# Designing a minibinder against an Actinomycetes MarR regulator

The target is a MarR-family DNA-binding transcriptional regulator from Actinomycetes.

Target sequence: MTIAFGPQLIGRTEKSLNALLLRELAGTGVTEPQWVALTLTIVSPGDLAPIEQALKVGEPEARRQLDGLASLGLVDPATIEATPEGRALWQRIRATTTEIAADLFSDLPEADLLAAGRVLNTALTRADAMFAAGLSRSPEA

Starting binder sequence: SESGDLSEEEKKEKVERWKKIEKVMFKEFSKDAKKKIKAAKAVEDPEERAALLREIKFPIIFYEAYTDQDLSSLLELVQ

Modelled complex:
């Protein structure tokens, strides 16, 4: 059965992709929010803000994710940097998710992938702007 | 075995094909990011300028997280 393009298709696709990620994280002790946090300690070290933004949480919850990773030996929570063990785990899982992406997309027409990327990026930008506009509005008096 | 060897070789070829596609998509992403950075840097209000550059920086960070692309030059531009 073919689902028409729209929010339902996007949402179901994301859930299926997330399930594949969770299966790869199984046995590592790392949760999906912790995986996001670990990734950001590698690509944006020393900065809590990307973690808060990615998880849509405040500082205490972002700190809890780092503390969980620290208990596993994967990050230094004081410097917000991955340990050598954390980087090694990240590289291994990233290699696997790259293989999964290749299995999903490598035989699709390049033009279709580019068009899908443009559409999804447009939608993402607009949705984020709409959400931010709601957050920035003053409460009613 | 032939089937086993073809499966590993097939997997490697798929990854290499995907990485070539990622590179094409990165060029499009990079071109758009550079446009947005240039526009943000033209904003006179320092607080508004910093906020716009911060909004551009996050997608760049996430793009590096999920690809093999080296985004260091883009990250330098948003500083």
């Amino acid at each position: 059965m073919t689902i028409a393009f729209g929010p339902q298709l996007i949402g179901r696709t994301e859930k299926s992709l997330n399930a594949l990620l969770l299966r790869e994280l199984a046995g590592t002790g790392v949760t999906e929010p912790q995986w996001v946090a670990l990734t950001l300690t590698i690509v944006s070290p020393g900065d809590l803000a990307p973690i808060e933004q990615a998880l849509k949480v405040g500082e205490p919850e972002a700190r809890r994710q780092l503390d969980g990773l620290a208990s596993l030996g994967l990050v230094d929570p004081a410097t917000i940097e991955a340990t050598p063990e954390g980087r090694a785990l990240w590289q291994r899982i990233r290699a696997t998710t790259t293989e999964i992406a290749a299995d999903l997309f490598s035989d699709l027409p390049e033009a279709d992938l580019l068009a899908a990327g443009r559409v999804l990026n447009t939608a993402l930008t607009r949705a984020d702007a709409m959400f931010a506009a709601g957050l920035s509005r003053s409460p009613e008096a | 075995s032939e089937s086993g060897d073809l499966s590993e070789e097939e997997k490697k070829e798929k990854v290499e094909r995907w990485k070539k596609i990622e590179k094409v998509m990165f060029k499009e992403f990079s071109k758009d990011a550079k446009k947005k950075i240039k526009a943000a840097k033209a904003v006179e209000d320092p607080e508004e300028r910093a906020a716009l550059l911060r909004e551009i920086k996050f997608p760049i960070i996430f793009y590096e997280a999920y690809t093999d692309q080296d985004l260091s030059s883009l990250l330098e531009l948003v500083q």

Every structure and binding outcome described here is a computational prediction, not a measurement.

## The binder's first two helices

What happens when the starting binder takes V24->S, E28->L and F62->V?

The design underperforms its parent in silico. S24 gains a hydrogen bond to target E110, but L28 trades a salt bridge with target R118 for contact with L114. The small V62 leaves target L40 and A54 and only grazes V43, so lost hydrophobic contact may contribute.

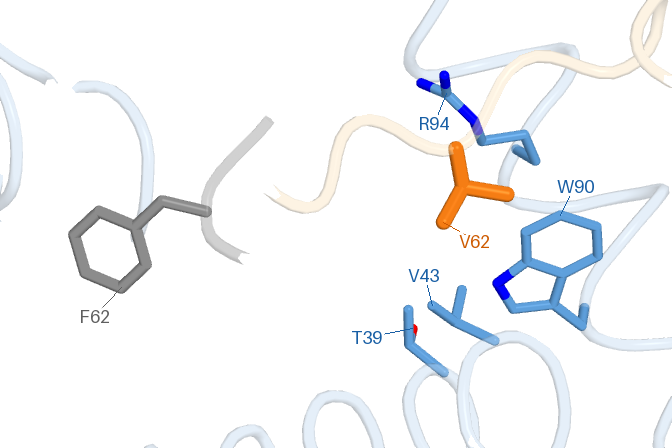
F62->V near target T39, V43, W90 and R94, with the old binder overlaid on the new pose, the old side chain gray, the new one orange and target residues blue. Dashes in these pictures mark polar contacts in a single prediction; the text follows the consensus of the predictions, so the two can differ.

How do R17->G and Y66->R fare?

They are predicted to be strongly deleterious, and no reliable binding pose emerges. Glycine removes a side chain that hydrogen-bonds to target S106, and it can destabilize helices. Y66 only brushes target R94, which might repel an arginine.

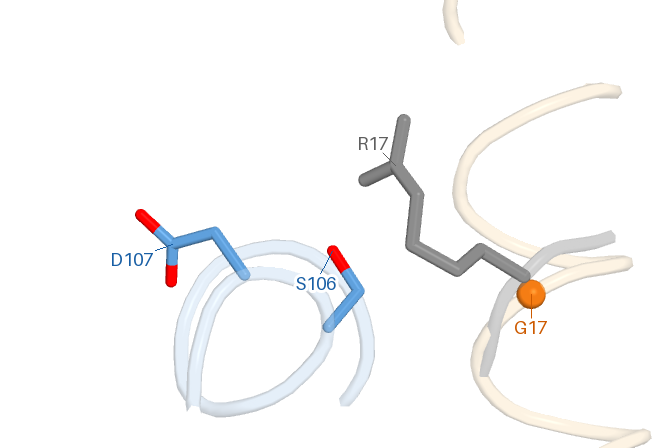
R17->G beside target S106 and D107.

What about W18->V with A65->K?

This design falls far below the parent in silico, with no convincing placement. Valine probably cannot cover target A101, A102 and F105 as tryptophan does, while lysine puts a long, charged side chain where alanine meets target V43.

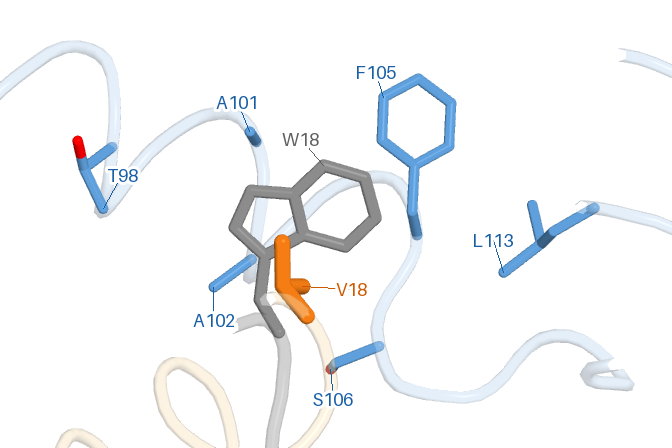
W18->V near target A101, A102 and F105.

## Helix 2 and the adjoining loop

What comes of R54->L and D68->N?

The pair is predicted to be neutral, so the parent stays. Binder position 54 has no lasting target contact either way. N68 exchanges a salt bridge with target R94 for a hydrogen bond to T98, perhaps offsetting the lost hydrogen bond between binder R17 and target S106.

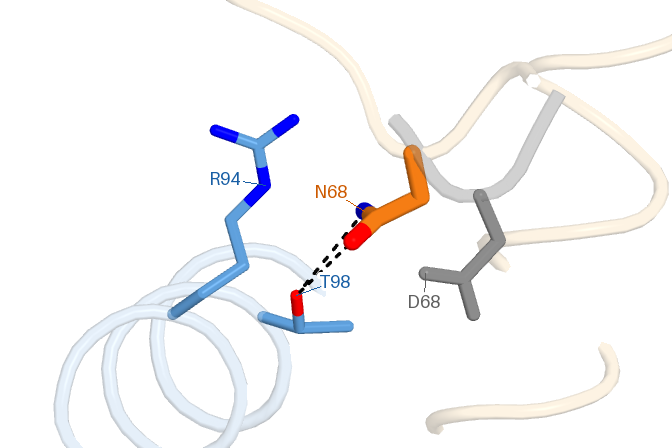
D68->N with target R94 and T98.

How does the binder respond to F58->L, P59->A and V78->L?

It performs about like the parent in silico and is not carried forward. L58 rests against target P50 and Q53 just as phenylalanine does, suggesting that an aromatic ring is optional. The other changes lie away from the interface.

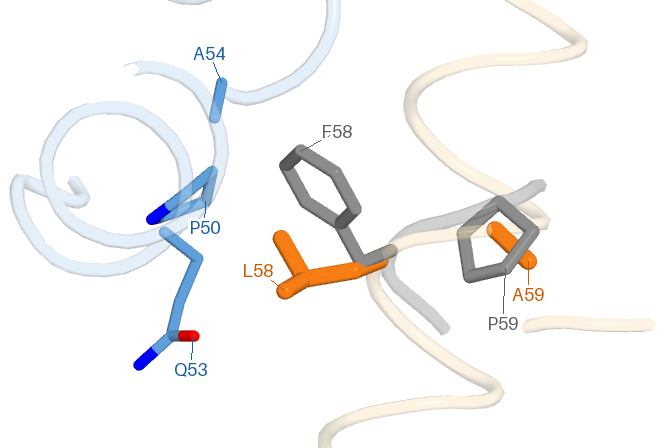
F58->L and P59->A near target P50, Q53 and A54.

## Around binder position 64

What do K36->R, R54->E and E64->D do?

Their predicted effect is again neutral, leaving the parent in place. Binder positions 36 and 54 make no persistent target contact. The shorter D64 still touches target V43 but loses a backbone hydrogen bond to R94, apparently at little cost.

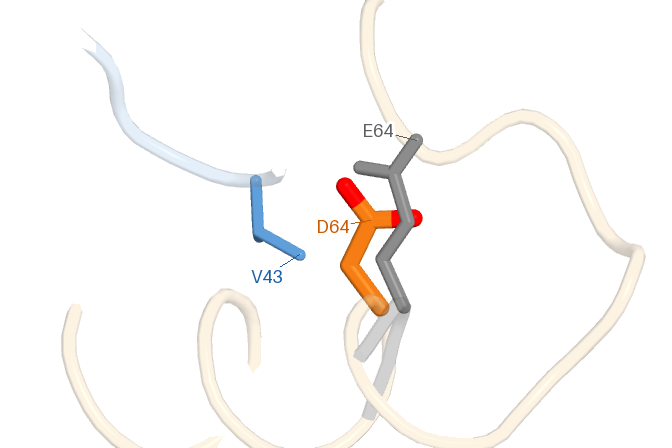
E64->D beside target V43.

And K19->L, F26->G and E64->M?

This design outperforms the parent in silico and replaces it. M64 keeps both the contact with target V43 and the backbone bond to R94, and its nonpolar side chain plausibly suits valine better than glutamate does. L19 only skims target T98 and G26 has no regular contact, but the gain belongs to the three changes together.

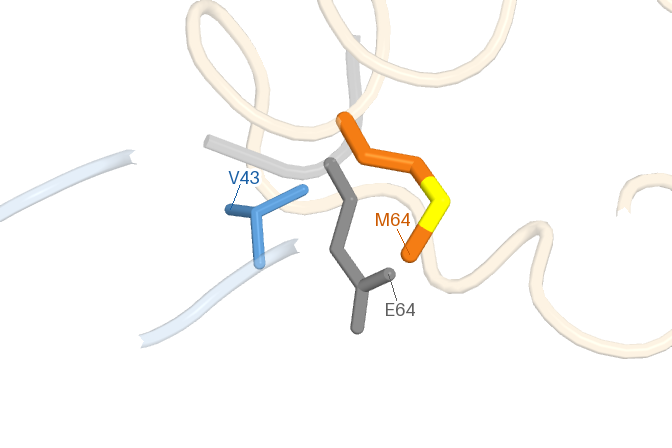
E64->M beside target V43.

What follows from E55->Y and M64->L?

The combination is predicted to be deleterious. Binder position 55 stays off the interface, while L64 retains target V43 but loses the backbone bond to R94. D64 loses that bond without evident harm, so the contacts do not fully explain this result.

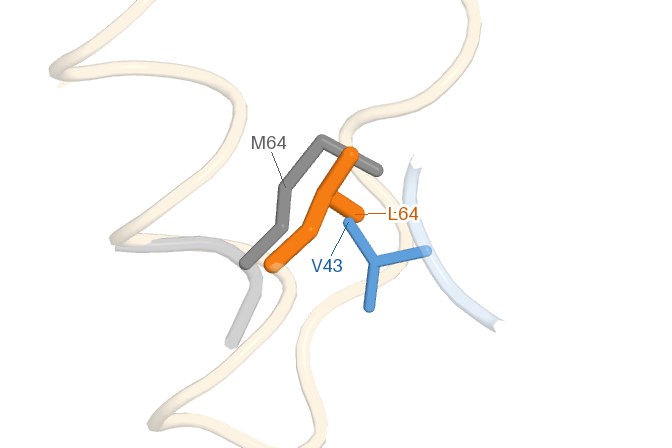
M64->L beside target V43.

Where do K14->T, I21->V and A65->T lead?

The design underperforms badly in silico and has no dependable pose. Threonine gives up the parent's salt bridge from K14 to target D103, and valine shortens the side chain touching target L113. T65 adds a branch where the backbone bonds to target R94, which may crowd that spot.

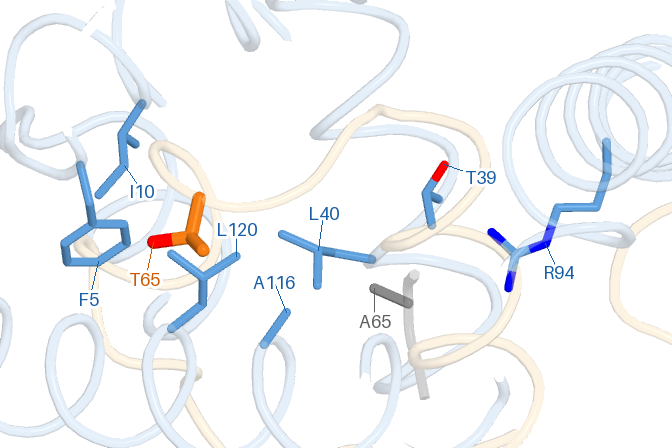
A65->T overlaid on the parent's pose, near target T39, L40 and R94.

What is the effect of E8->P and M64->E?

A large loss is predicted. The pose shifts, E64 leaves the target, and binder F58, I61 and F62 each lose a contact. This is consistent with a preference for methionine, but the starting binder accommodates E64, so proline disturbing helix 1 could also be responsible.

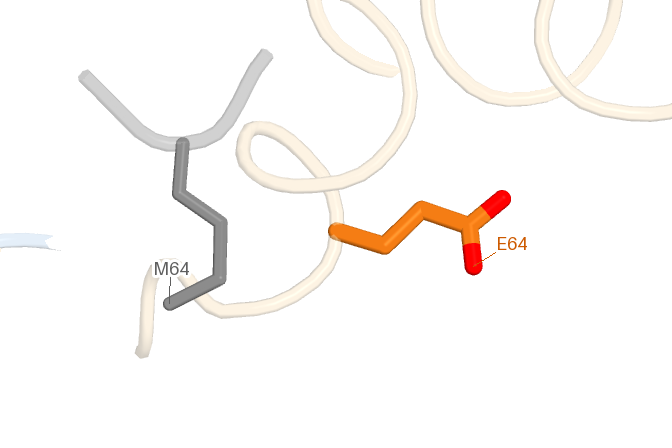
M64->E, with the old binder overlaid on the new pose and no target residue near enough to draw.

## The hydrophobic face and its polar edges

How do E55->D, F62->M and Y66->R perform?

They rank far below the parent in silico, without a trustworthy pose. Flexible methionine may poorly replace the ring lying against target L40, Q53 and A54. Y66->R also appears in an earlier large loss, making it another suspect.

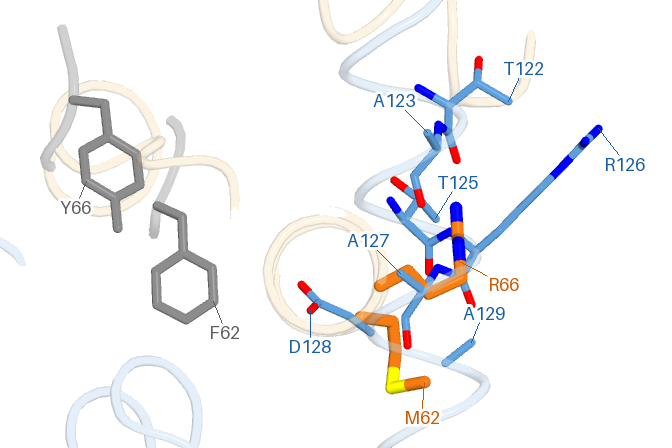
F62->M and Y66->R overlaid on the parent's pose, with target residues including T122, R126 and D128.

What happens with E28->I and T67->D?

These changes are predicted to be highly deleterious. I28 reaches target L114 but forfeits the salt bridge to R118, and D67 loses the loop's backbone bond to target R94. Binder F58 and F62 also shed contacts, suggesting that helix 2 sits less snugly.

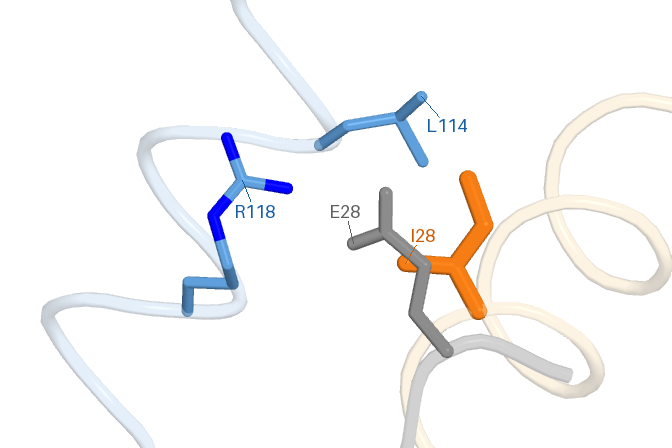
E28->I with target L114 and R118.

What about F58->N and I61->F?

The design underperforms by a wide margin in silico. F61 keeps target S44 and P50, but N58 leaves A49 and P50 and scarcely reaches Q53. Since leucine is tolerated at binder position 58, a small polar side chain is a likely liability there.

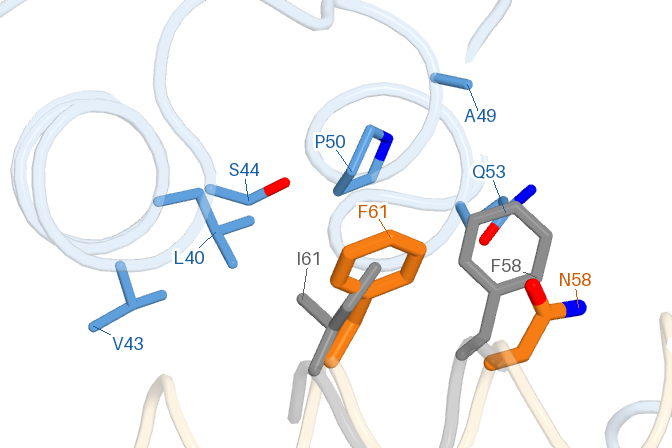
I61->F and F58->N near target S44, A49, P50 and Q53.

How does E28->R fare alongside A65->I?

The prediction is strongly deleterious. R28 replaces a salt bridge with a like charge near target R118. I65 gains target T39 and L40, but binder F62 loses L40 and M64 loses V43, as though the extra bulk displaces its neighbors.

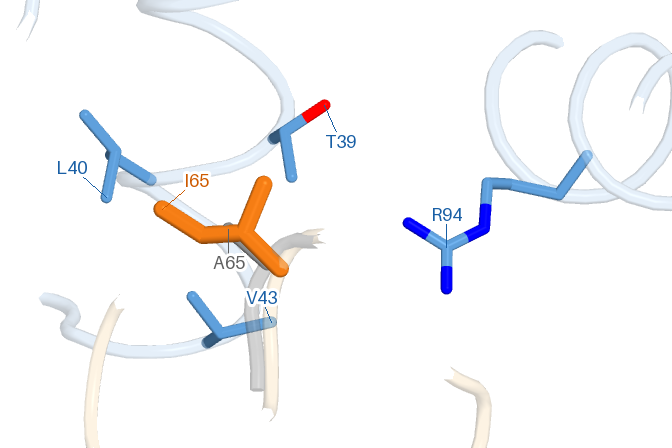
A65->I among target T39, L40, V43 and R94.

What comes of R17->F and I61->K?

This pair greatly underperforms in silico, and its placement is unresolved. Phenylalanine cannot supply arginine's hydrogen bond to the backbone of target S106. Lysine brings charge to the spot where isoleucine nestles against target S44 and P50, which may be costly.

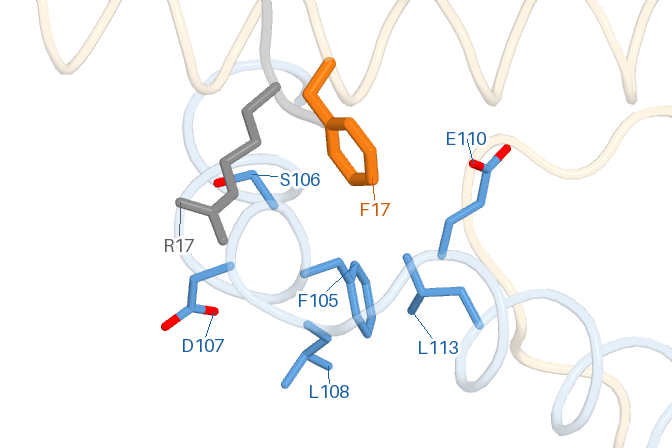
R17->F near target F105, S106 and D107.

And V15->F with I61->H?

These are predicted to be severely deleterious, with no credible pose. Phenylalanine may be too large where valine meets target E99, and histidine may be too polar or rigid beside target S44 and P50.

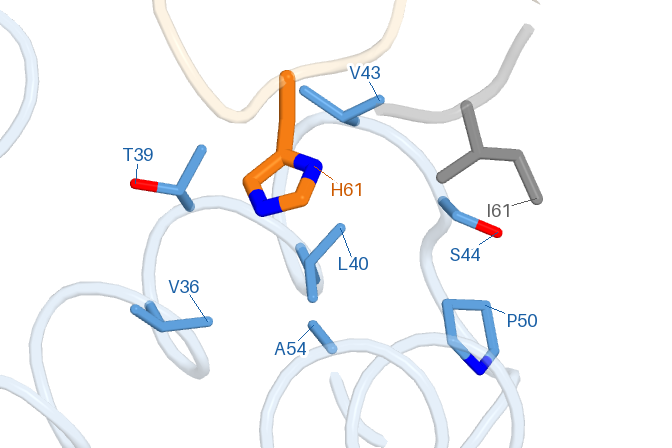
I61->H overlaid on the parent's pose, near target V43, S44 and P50.

## The binder loop near target R94

What do Y66->D and D68->N do?

The design outperforms the parent in silico and is carried forward. N68 again swaps the salt bridge with target R94 for a hydrogen bond to T98, and binder V24 regains target E110. D66 only grazes R94, though its negative charge may complement the arginine. D68->N appears earlier in a neutral design, which hints at a role for D66, but the parent and accompanying change differ.

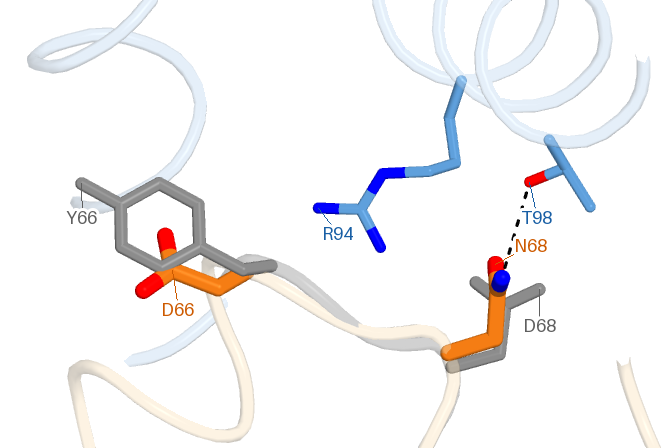
D68->N and Y66->D with target R94 and T98.

## What the target wants from a binder

The best design carries K19->L, F26->G, E64->M, Y66->D and D68->N. It far outperforms the starting binder in silico and has a confidently modelled interface.

Final binder sequence: SESGDLSEEEKKEKVERWLKIEKVMGKEFSKDAKKKIKAAKAVEDPEERAALLREIKFPIIFYMADTNQDLSSLLELVQ

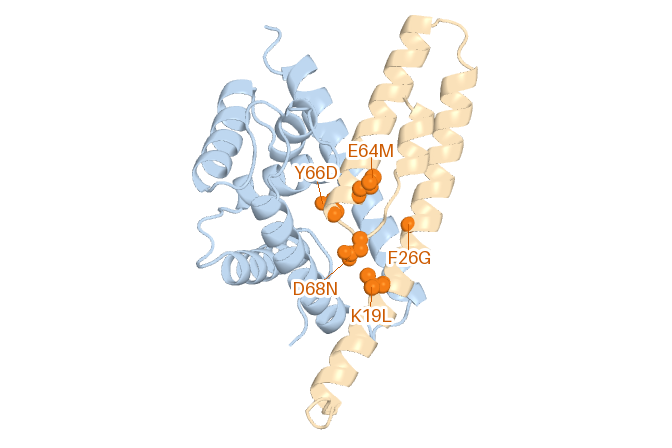
The final complex, with the target pale blue, the binder pale orange and side chains that differ from the start as orange spheres.

The predictions favor two largely hydrophobic contact surfaces, although changes always come in groups, so individual preferences are inferences. On binder helix 1, W18 covers target A101, A102 and F105, while I21, V24 and M25 meet the area around target L113 and L114. Binder V15 lies against target E99, R17 against S106, and K14 pairs with D103.

On binder helix 2, the predictions favor phenylalanine or leucine at 58, isoleucine at 61 and phenylalanine at 62, covering the target surface around L40, S44, P50 and A54. They also favor methionine at 64 against target V43 and a small alanine at 65. The backbones of binder A65 and T67 bond to target R94, with D66 nearby, while N68 bonds to target T98.

Designs fare worse in silico when they shrink binder W18 or F62, put polar residues at 58 or 61, enlarge A65, replace R17 or place arginine at 66. Keeping E28 is also favored, though its salt bridge to target R118 is absent from the final model.